# Mutating a minibinder against a polyketide cyclase/dehydrase

The target is a polyketide cyclase/dehydrase from Mycobacteriales, or possibly one domain of it.

Target sequence: MPSVTYTTTASPAKVWSILSNGWLYSSWVVGASRIRSVDETWPQAGSRIHHSVGTWPLLLDDITVSRESSAGSLILTAHASPVGKARIELTIEKHEHGAQVTMAEHAESLWMRWIPDSAQHVAMAPRLRECLRRLTLLAENGAH

The site is largely hydrophobic. It lies along the target's partly helical stretch from S109 to A123, which includes W111, M112, W114 and I115, and extends to P82 and V83.

The starting binder has 64 residues: DEDIEGYLLFVAFPIFIEYGYDPDDDKQAKYIRKLHKIFLKDYKENGLTFDEFVYKVKEFLKNR

Predicted starting complex, target first:
């Protein structure tokens, strides 16, 4: 399962505040755009974000679902082209003066079983790093 | 190296999907992997760039 880890000077609570604000989803998730609606219960398990993927005028409607939400942990189901449906795991831990954030992705498409784990990491890690770079910058800069 | 061969296969599957293949079907995945070996051999023997590899896969599929 490909994963990346970033450290940030932002507190764990500040990072969580970004994750728990579903209206910010497209600000840190690479490939997500145009938030259409966010369930009031986000990020509780079963809650949803309705958004678009792609760029205008080639926008497709999509849904991200929270599967699990607990202290410092968020598990999502989302679509991550080209791998299709994916389980995404975010973990926040206290680290020195701030936080350490890990983002892992498990692609659910059957054809991924033909791809060695090391190759999956090489292919998928750049998007995960960019997501975490955006997320930690939002947390550090006091996103509204 | 194993990473580059795996990466080129990771790139090839979505191209085949774009041209109407379903690699989640085991028979079609086997066929795609068979064709991929041909493209991989060409890549290695002729020192292709990544962009040239992608181009050749797409041109083959356009002519099917």
């Amino acid at each position: 399962m490909p994963s990346v880890t970033y450290t940030t000077t932002a507190s764990p609570a500040k990072v969580w505040s970004i994750l728990s604000n579903g209206w910010l989803y497209s600000s840190w998730v690479v490939g997500a755009s145009r938030i259409r609606s966010v369930d009031e219960t986000w990020p509780q398990a079963g809650s949803r974000i309705h958004h678009s993927v792609g760029t205008w005028p080639l926008l497709l409607d999509d849904i991200t679902v929270s599967r699990e939400s607990s202290a410092g942990s968020l598990i999502l189901t989302a679509h991550a082209s080209p791998v299709g449906k994916a389980r995404i795991e975010l973990t926040i831990e206290k680290h020195e003066h701030g936080a350490q954030v890990t983002m892992a992705e498990h692609a659910e498409s059957l054809w991924m079983r033909w791809i060695p784990d090391s190759a999956q990491h090489v292919a998928m890690a750049p998007r995960l790093r960019e997501c975490l770079r955006r997320l930690t910058l939002l947390a550090e800069n006091g996103a509204h | 190296d194993e990473d580059i061969e795996g990466y080129l296969l990771f790139v090839a599957f979505p191209i085949f999907i774009e041209y109407g293949y379903d690699p989640d079907d085991d028979k079609q995945a086997k066929y795609i992997r068979k064709l991929h070996k041909i493209f991989l051999k060409d890549y290695k023997e002729n020192g292709l760039t990544f962009d040239e590899f992608v181009y050749k896969v797409k041109e083959f599929l356009k002519n099917r």

It meets the site with its first two helices and the loop between them. Each variant is compared with the reference, meaning the best design so far. All structures and outcomes here are computed predictions, and none has been checked by experiment.

## 1. D24W

May we ask whether D24W is bad news for binding?

Yes, predicted binding is far worse. In the binder's loop, D24 hydrogen-bonds to the backbone of target L110 and W111. With tryptophan there, the binder cannot be placed reliably. A bulky indole probably cannot replace a small hydrogen-bond acceptor so close to the target backbone.

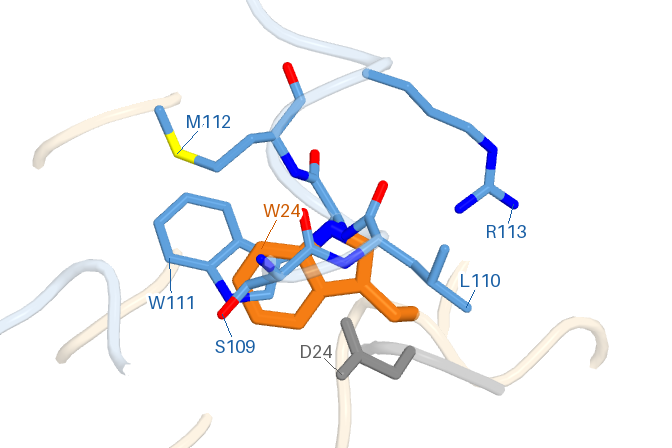
D24W laid onto the reference pose near target S109 to R113, with the old side chain gray, the new one orange and target residues blue. Only one of the repeated predictions is pictured each time, with dashes for its possible hydrogen bonds; the description keeps to bonds found in a majority of the models.

## 2. A29Y+R33Y

Plainly put, does A29Y+R33Y hurt?

Yes, modelled binding suffers badly. Both positions are in the binder's second helix, where A29 grazes target W114 and R33 rests against it. The variant has no dependable binding mode. Two tyrosines may crowd W114, though their effects cannot be separated.

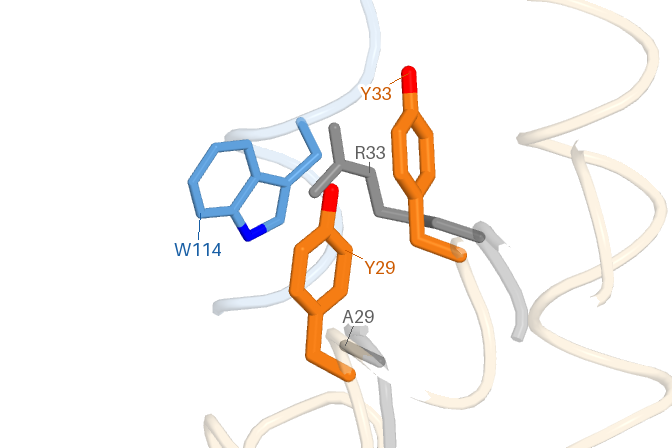
A29Y+R33Y beside target W114.

## 3. I17M

Would the I17M variant bind better or worse than the reference?

Better, by prediction, and I17M is carried forward. This position in the binder's first helix only brushes target W111, both before and after, so the contacts do not explain the gain. Flexible methionine may suit the helix better than β-branched isoleucine.

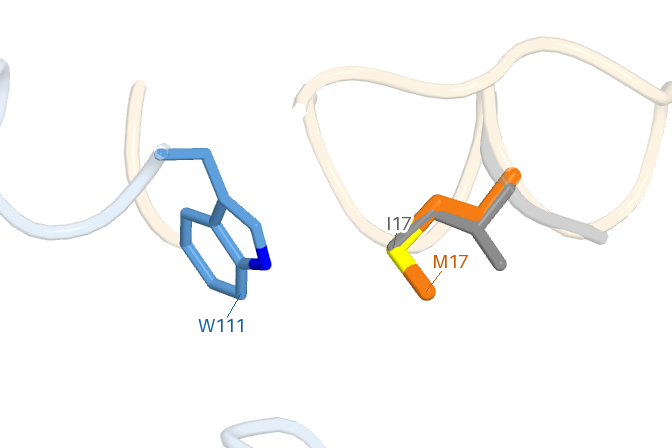
I17M beside target W111.

## 4. Y7N+A29W

Imagine a binder differing from the reference only by Y7N+A29W. How would its affinity compare?

Its expected affinity is much lower. Binder Y7, in the first helix, lies against target A123, while binder A29 just reaches target W114. The variant yields no trustworthy complex. Asparagine gives up hydrophobic surface and tryptophan adds considerable bulk, so either could be responsible.

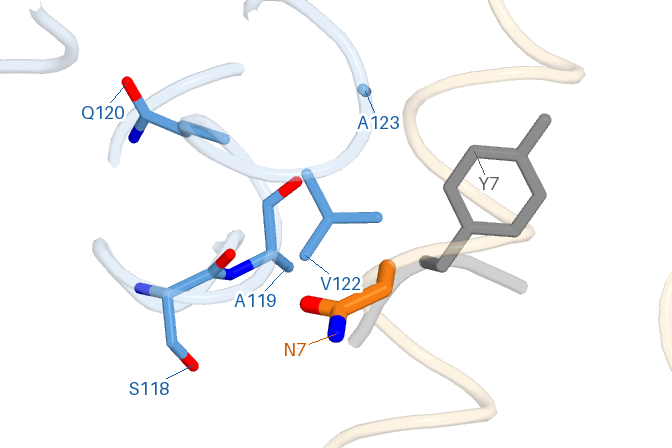
Y7N near target S118, A119, V122 and A123.

## 5. D3T+F10Y

Is D3T+F10Y bad news for this binder?

No, it is good news: predicted binding improves, and both first-helix mutations join I17M in the reference. Binder T3 keeps aspartate's hydrogen bond to target S118 and its contact with V122, and now also rests against S118. Binder Y10 retains phenylalanine's target partners, P82, V83, W111, M112, I115 and A123.

Uncharged threonine may suit this partly nonpolar edge, while tyrosine preserves an aromatic ring in the hydrophobic centre. Neither mutation is tried alone, so the gain belongs to the pair.

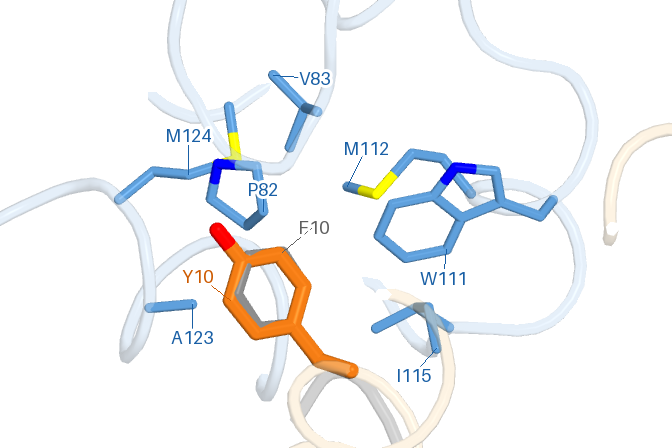
F10Y among target P82, V83, W111, M112, I115 and A123.

## 6. Y7D+F13Y

Frankly, does Y7D+F13Y spell trouble?

Yes, computed binding falls sharply. In the reference's first helix, Y7 covers target A123 and F13 nestles among target W111, W114 and I115. The variant's placement is uncertain. A charge and a hydroxyl are both costly to bury against nonpolar surfaces, which may explain the loss.

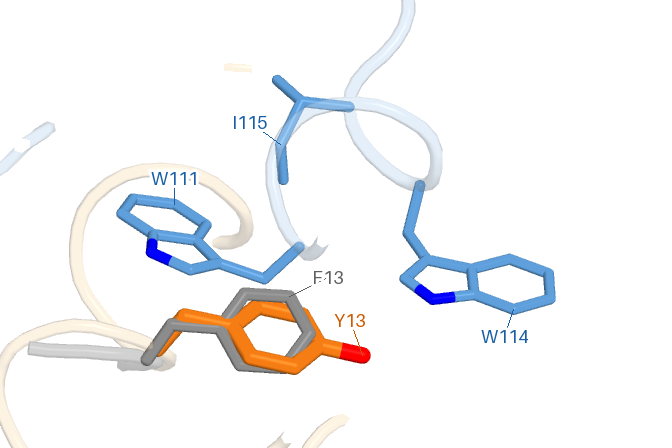
F13Y laid onto the reference pose, with target W111, W114 and I115.

## 7. Y10H+A29V

Does Y10H+A29V bind better or worse than the reference?

Far worse, in the prediction. Binder Y10 occupies the patch around target W111, M112 and I115, whereas binder A29 only skims target W114. No reliable arrangement emerges after mutation. Smaller, more polar histidine probably fills the patch poorly, but valine could also disturb the second helix.

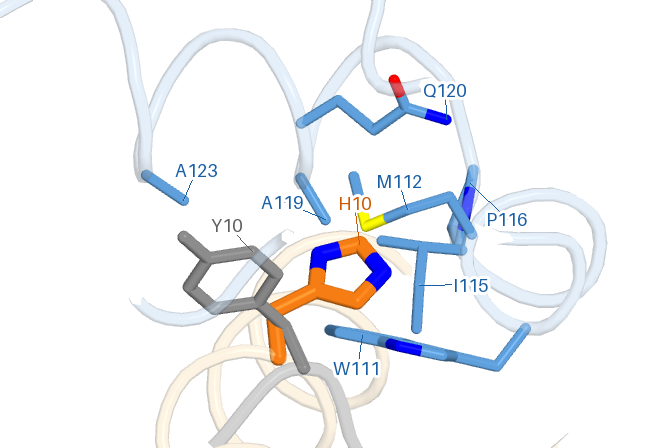
Y10H laid onto the reference pose, near target W111, M112, I115 and A123.

## 8. G6R+R33K

Suppose the only change is G6R+R33K. What happens to affinity?

Predicted affinity drops steeply. G6, in the binder's first helix, lies close to target I115, P116 and A119, and binder R33 leans on target W114. The variant has no well-defined position on the target. Arginine may not fit where glycine did, and lysine keeps R33's charge but lacks its flat guanidinium group, which suits an indole face.

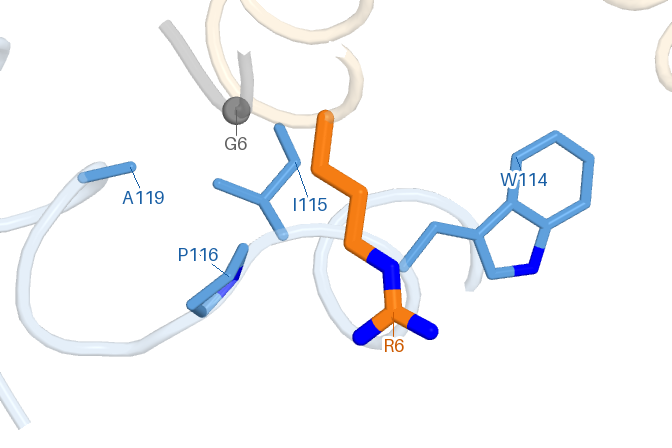
G6R near target W114, I115, P116 and A119.

## 9. D1S

Might D1S be bad news for binding?

No, the prediction is neither good nor bad, and the reference stays. At the binder's N-terminus, neither aspartate nor serine makes lasting contact with the target, which probably explains why the charge matters little.

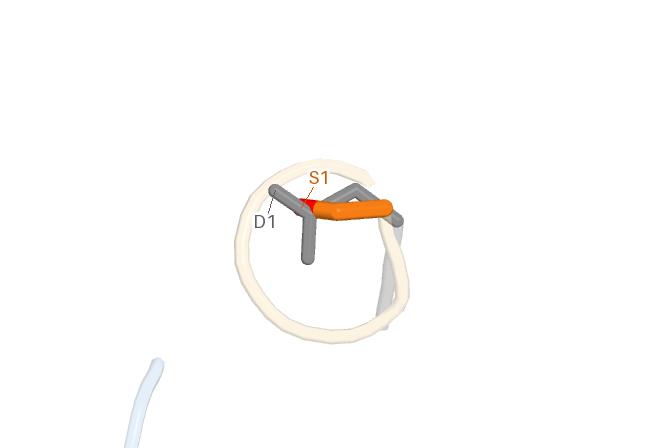
D1S, with no target residue close enough to draw.

## 10. G6I+F13W

Put bluntly, does G6I+F13W harm binding?

Yes, modelled binding is much weaker. Binder G6 sits near target I115, P116 and A119, and binder F13 fits against target W111, W114 and I115. With both enlarged, no convincing complex forms. The added bulk may hold the first helix away from the site.

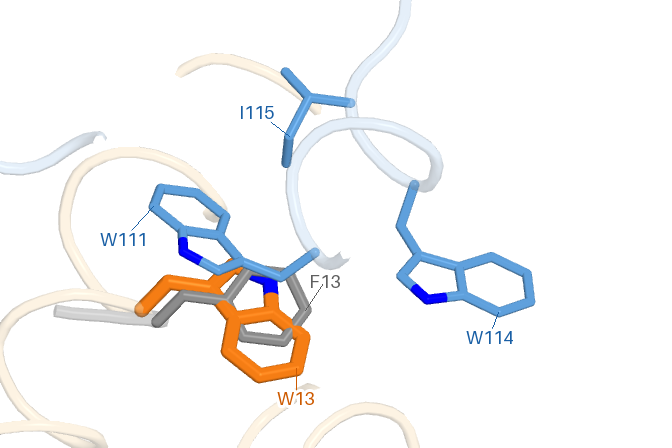
F13W laid onto the reference pose, with target W111, W114 and I115.

## 11. G47K

Would the G47K variant bind more or less tightly than the reference?

Neither: predicted binding is about the same, and G47K is not kept. This binder loop position has no persistent target contact as glycine or lysine, so the new charge presumably faces solvent.

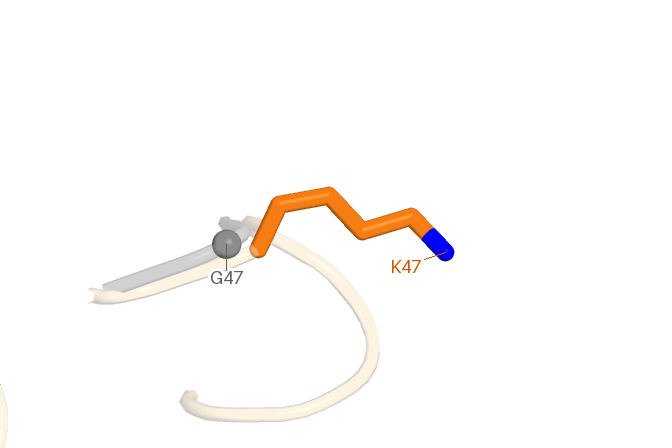
G47K, with no target residue close enough to draw.

## 12. Y7K+D24N

Picture the reference with just Y7K+D24N. How does its affinity compare?

Computed affinity is far lower. Binder N24 preserves the hydrogen bonds to the backbone of target L110 and W111, along with the packing against L110. Binder K7 loses tyrosine's contact with target A123 and only grazes A119 and V122. That makes Y7K the likelier cause, although removing D24's charge could also weaken the retained bonds.

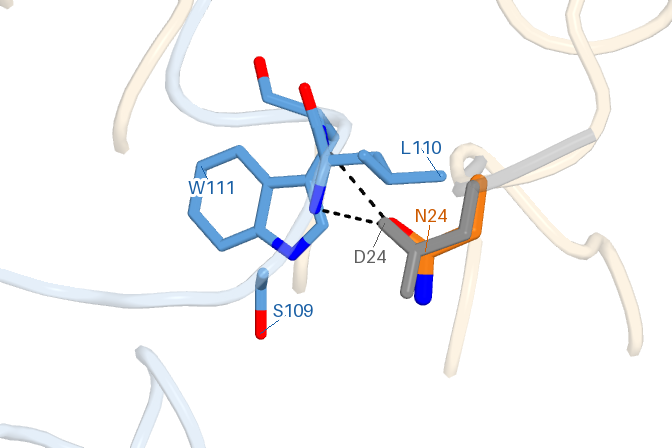
D24N beside target S109, L110 and W111.

## 13. P23Y+R33S

Should we take P23Y+R33S as bad news?

Yes, binding is predicted to be much poorer. P23 in the binder's loop rests on target W111, and binder R33 on target W114. The variant cannot be positioned with confidence. Tyrosine may reshape a loop that proline stiffens, while serine is probably too short to cover W114.

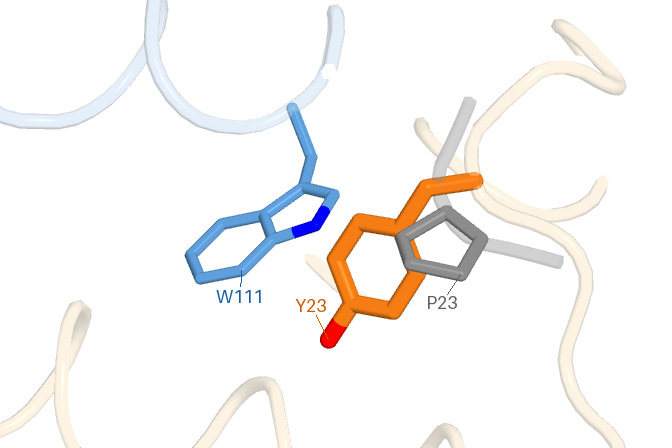
P23Y laid onto the reference pose, beside target W111.

## 14. Y7V+Y10M

In plain terms, is Y7V+Y10M bad for binding?

Yes, predicted binding suffers. Binder V7 contacts target A119 and V122 instead of A123. Binder M10 keeps target W111, M112, I115 and A123 and gains M124, but loses P82 and V83. Binder P14 also loses target P82. These aliphatic side chains seem able to maintain an interface, but may span the site less well than the rings do.

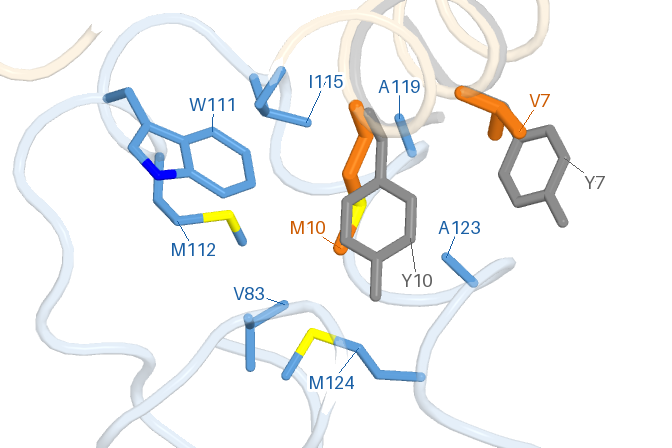
Y7V+Y10M among target V83, W111, M112, I115, A119, A123 and M124.

## 15. D26W

Is the D26W variant a better or worse binder than the reference?

Neither: modelled binding is roughly equal, and the reference stays. D26, in the binder's second helix, forms a salt bridge with target R113, while tryptophan finds no stable target partner. The bridge apparently contributes little, as is common for ion pairs exposed to water.

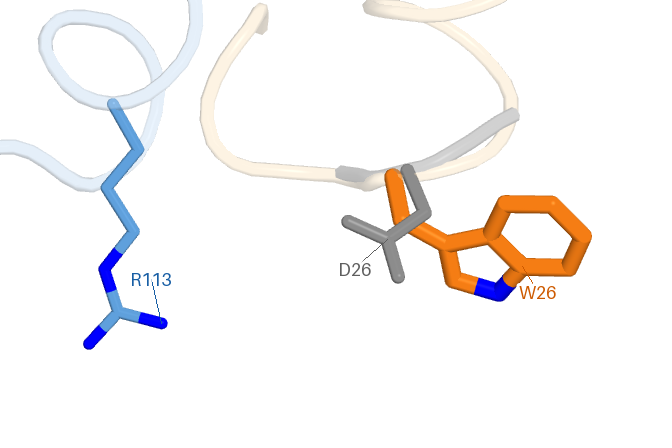
D26W near target R113.

## 16. G6V+L9I

Consider a binder changed only by G6V+L9I. Where does its affinity stand?

Its expected affinity is far below the reference's. In the binder's first helix, G6 lightly contacts target I115, P116 and A119, and L9 lies against target W114 and I115. The variant has no reliable bound arrangement. Valine may crowd the close approach at position 6, and both new residues are β-branched, which could strain the helix.

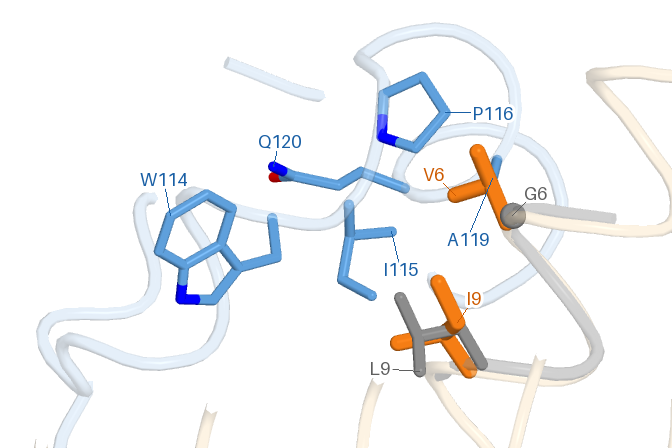
G6V+L9I laid onto the reference pose, near target W114, I115, P116 and A119.

## 17. D1S+P14V

May we ask whether D1S+P14V is bad news for binding?

No, it is good news: predicted binding improves, and both mutations are kept. Binder S1 still makes no lasting target contact, and D1S alone is neutral, so P14V is the likely source.

In the first helix, binder P14 touches target P82 and W111, whereas V14 touches only P82. Binder Y10 also loses target P82, and binder D24 stops packing against target L110. These losses do not explain the gain. Replacing proline restores a backbone NH and may let the helix settle more favorably.

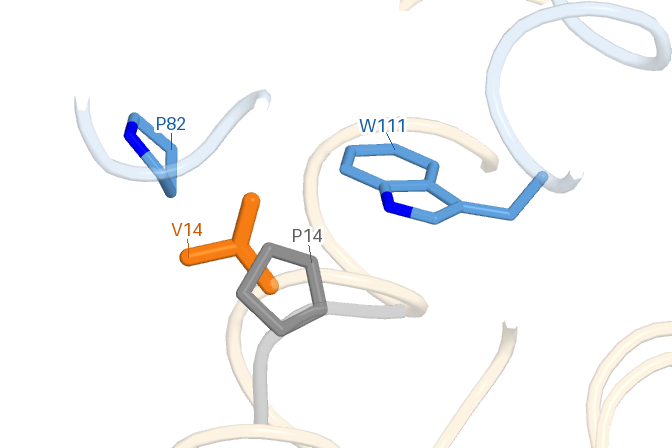
P14V beside target P82 and W111.

## The best design and what the target wants

The best design carries D1S+D3T+F10Y+P14V+I17M and is predicted to bind far better than the start.

Final sequence: SETIEGYLLYVAFVIFMEYGYDPDDDKQAKYIRKLHKIFLKDYKENGLTFDEFVYKVKEFLKNR

Its interface is modelled with confidence. Binder M17 now rests against target P82 and W111, and binder E2 against target P116.

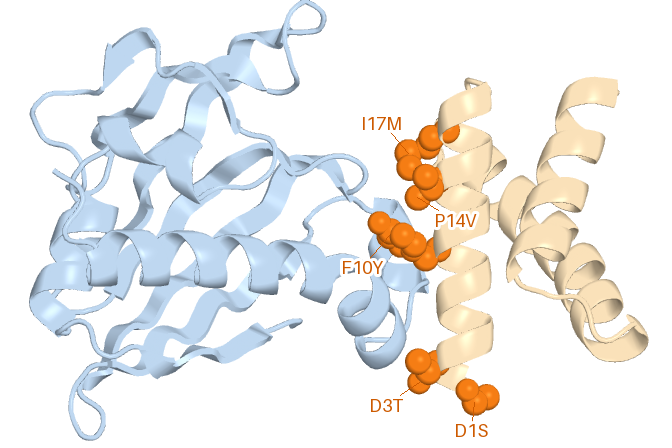
The whole final complex, with the target pale blue, the binder pale orange and side chains that differ from the start as orange spheres.

The predictions favor a binder helix with an aromatic, hydrophobic face. Binder Y10 sits among target V83, W111, M112, I115 and A123, and binder Y7 covers target V122 and A123. Binder L9 and F13 meet target W114 and I115, with F13 also reaching W111. Valine at binder position 14 and methionine at 17 suit the side near target P82.

Around this face, the predictions favor a small hydrogen-bonding residue at binder position 3 for target S118, and aspartate at 24 for the backbone of target L110 and W111. They also favor keeping binder P23 and R33 against the target's tryptophans. Binder positions 1, 26 and 47 tolerate the substitutions tried.

The predictions argue against tryptophan at binder position 24. They also disfavor enlarging binder G6, A29 or F13, replacing Y7 with a polar or smaller residue, and putting histidine or methionine at position 10. These latter warnings, like the case for keeping L9, P23 and R33, rest on paired mutations, so each residue's share remains uncertain.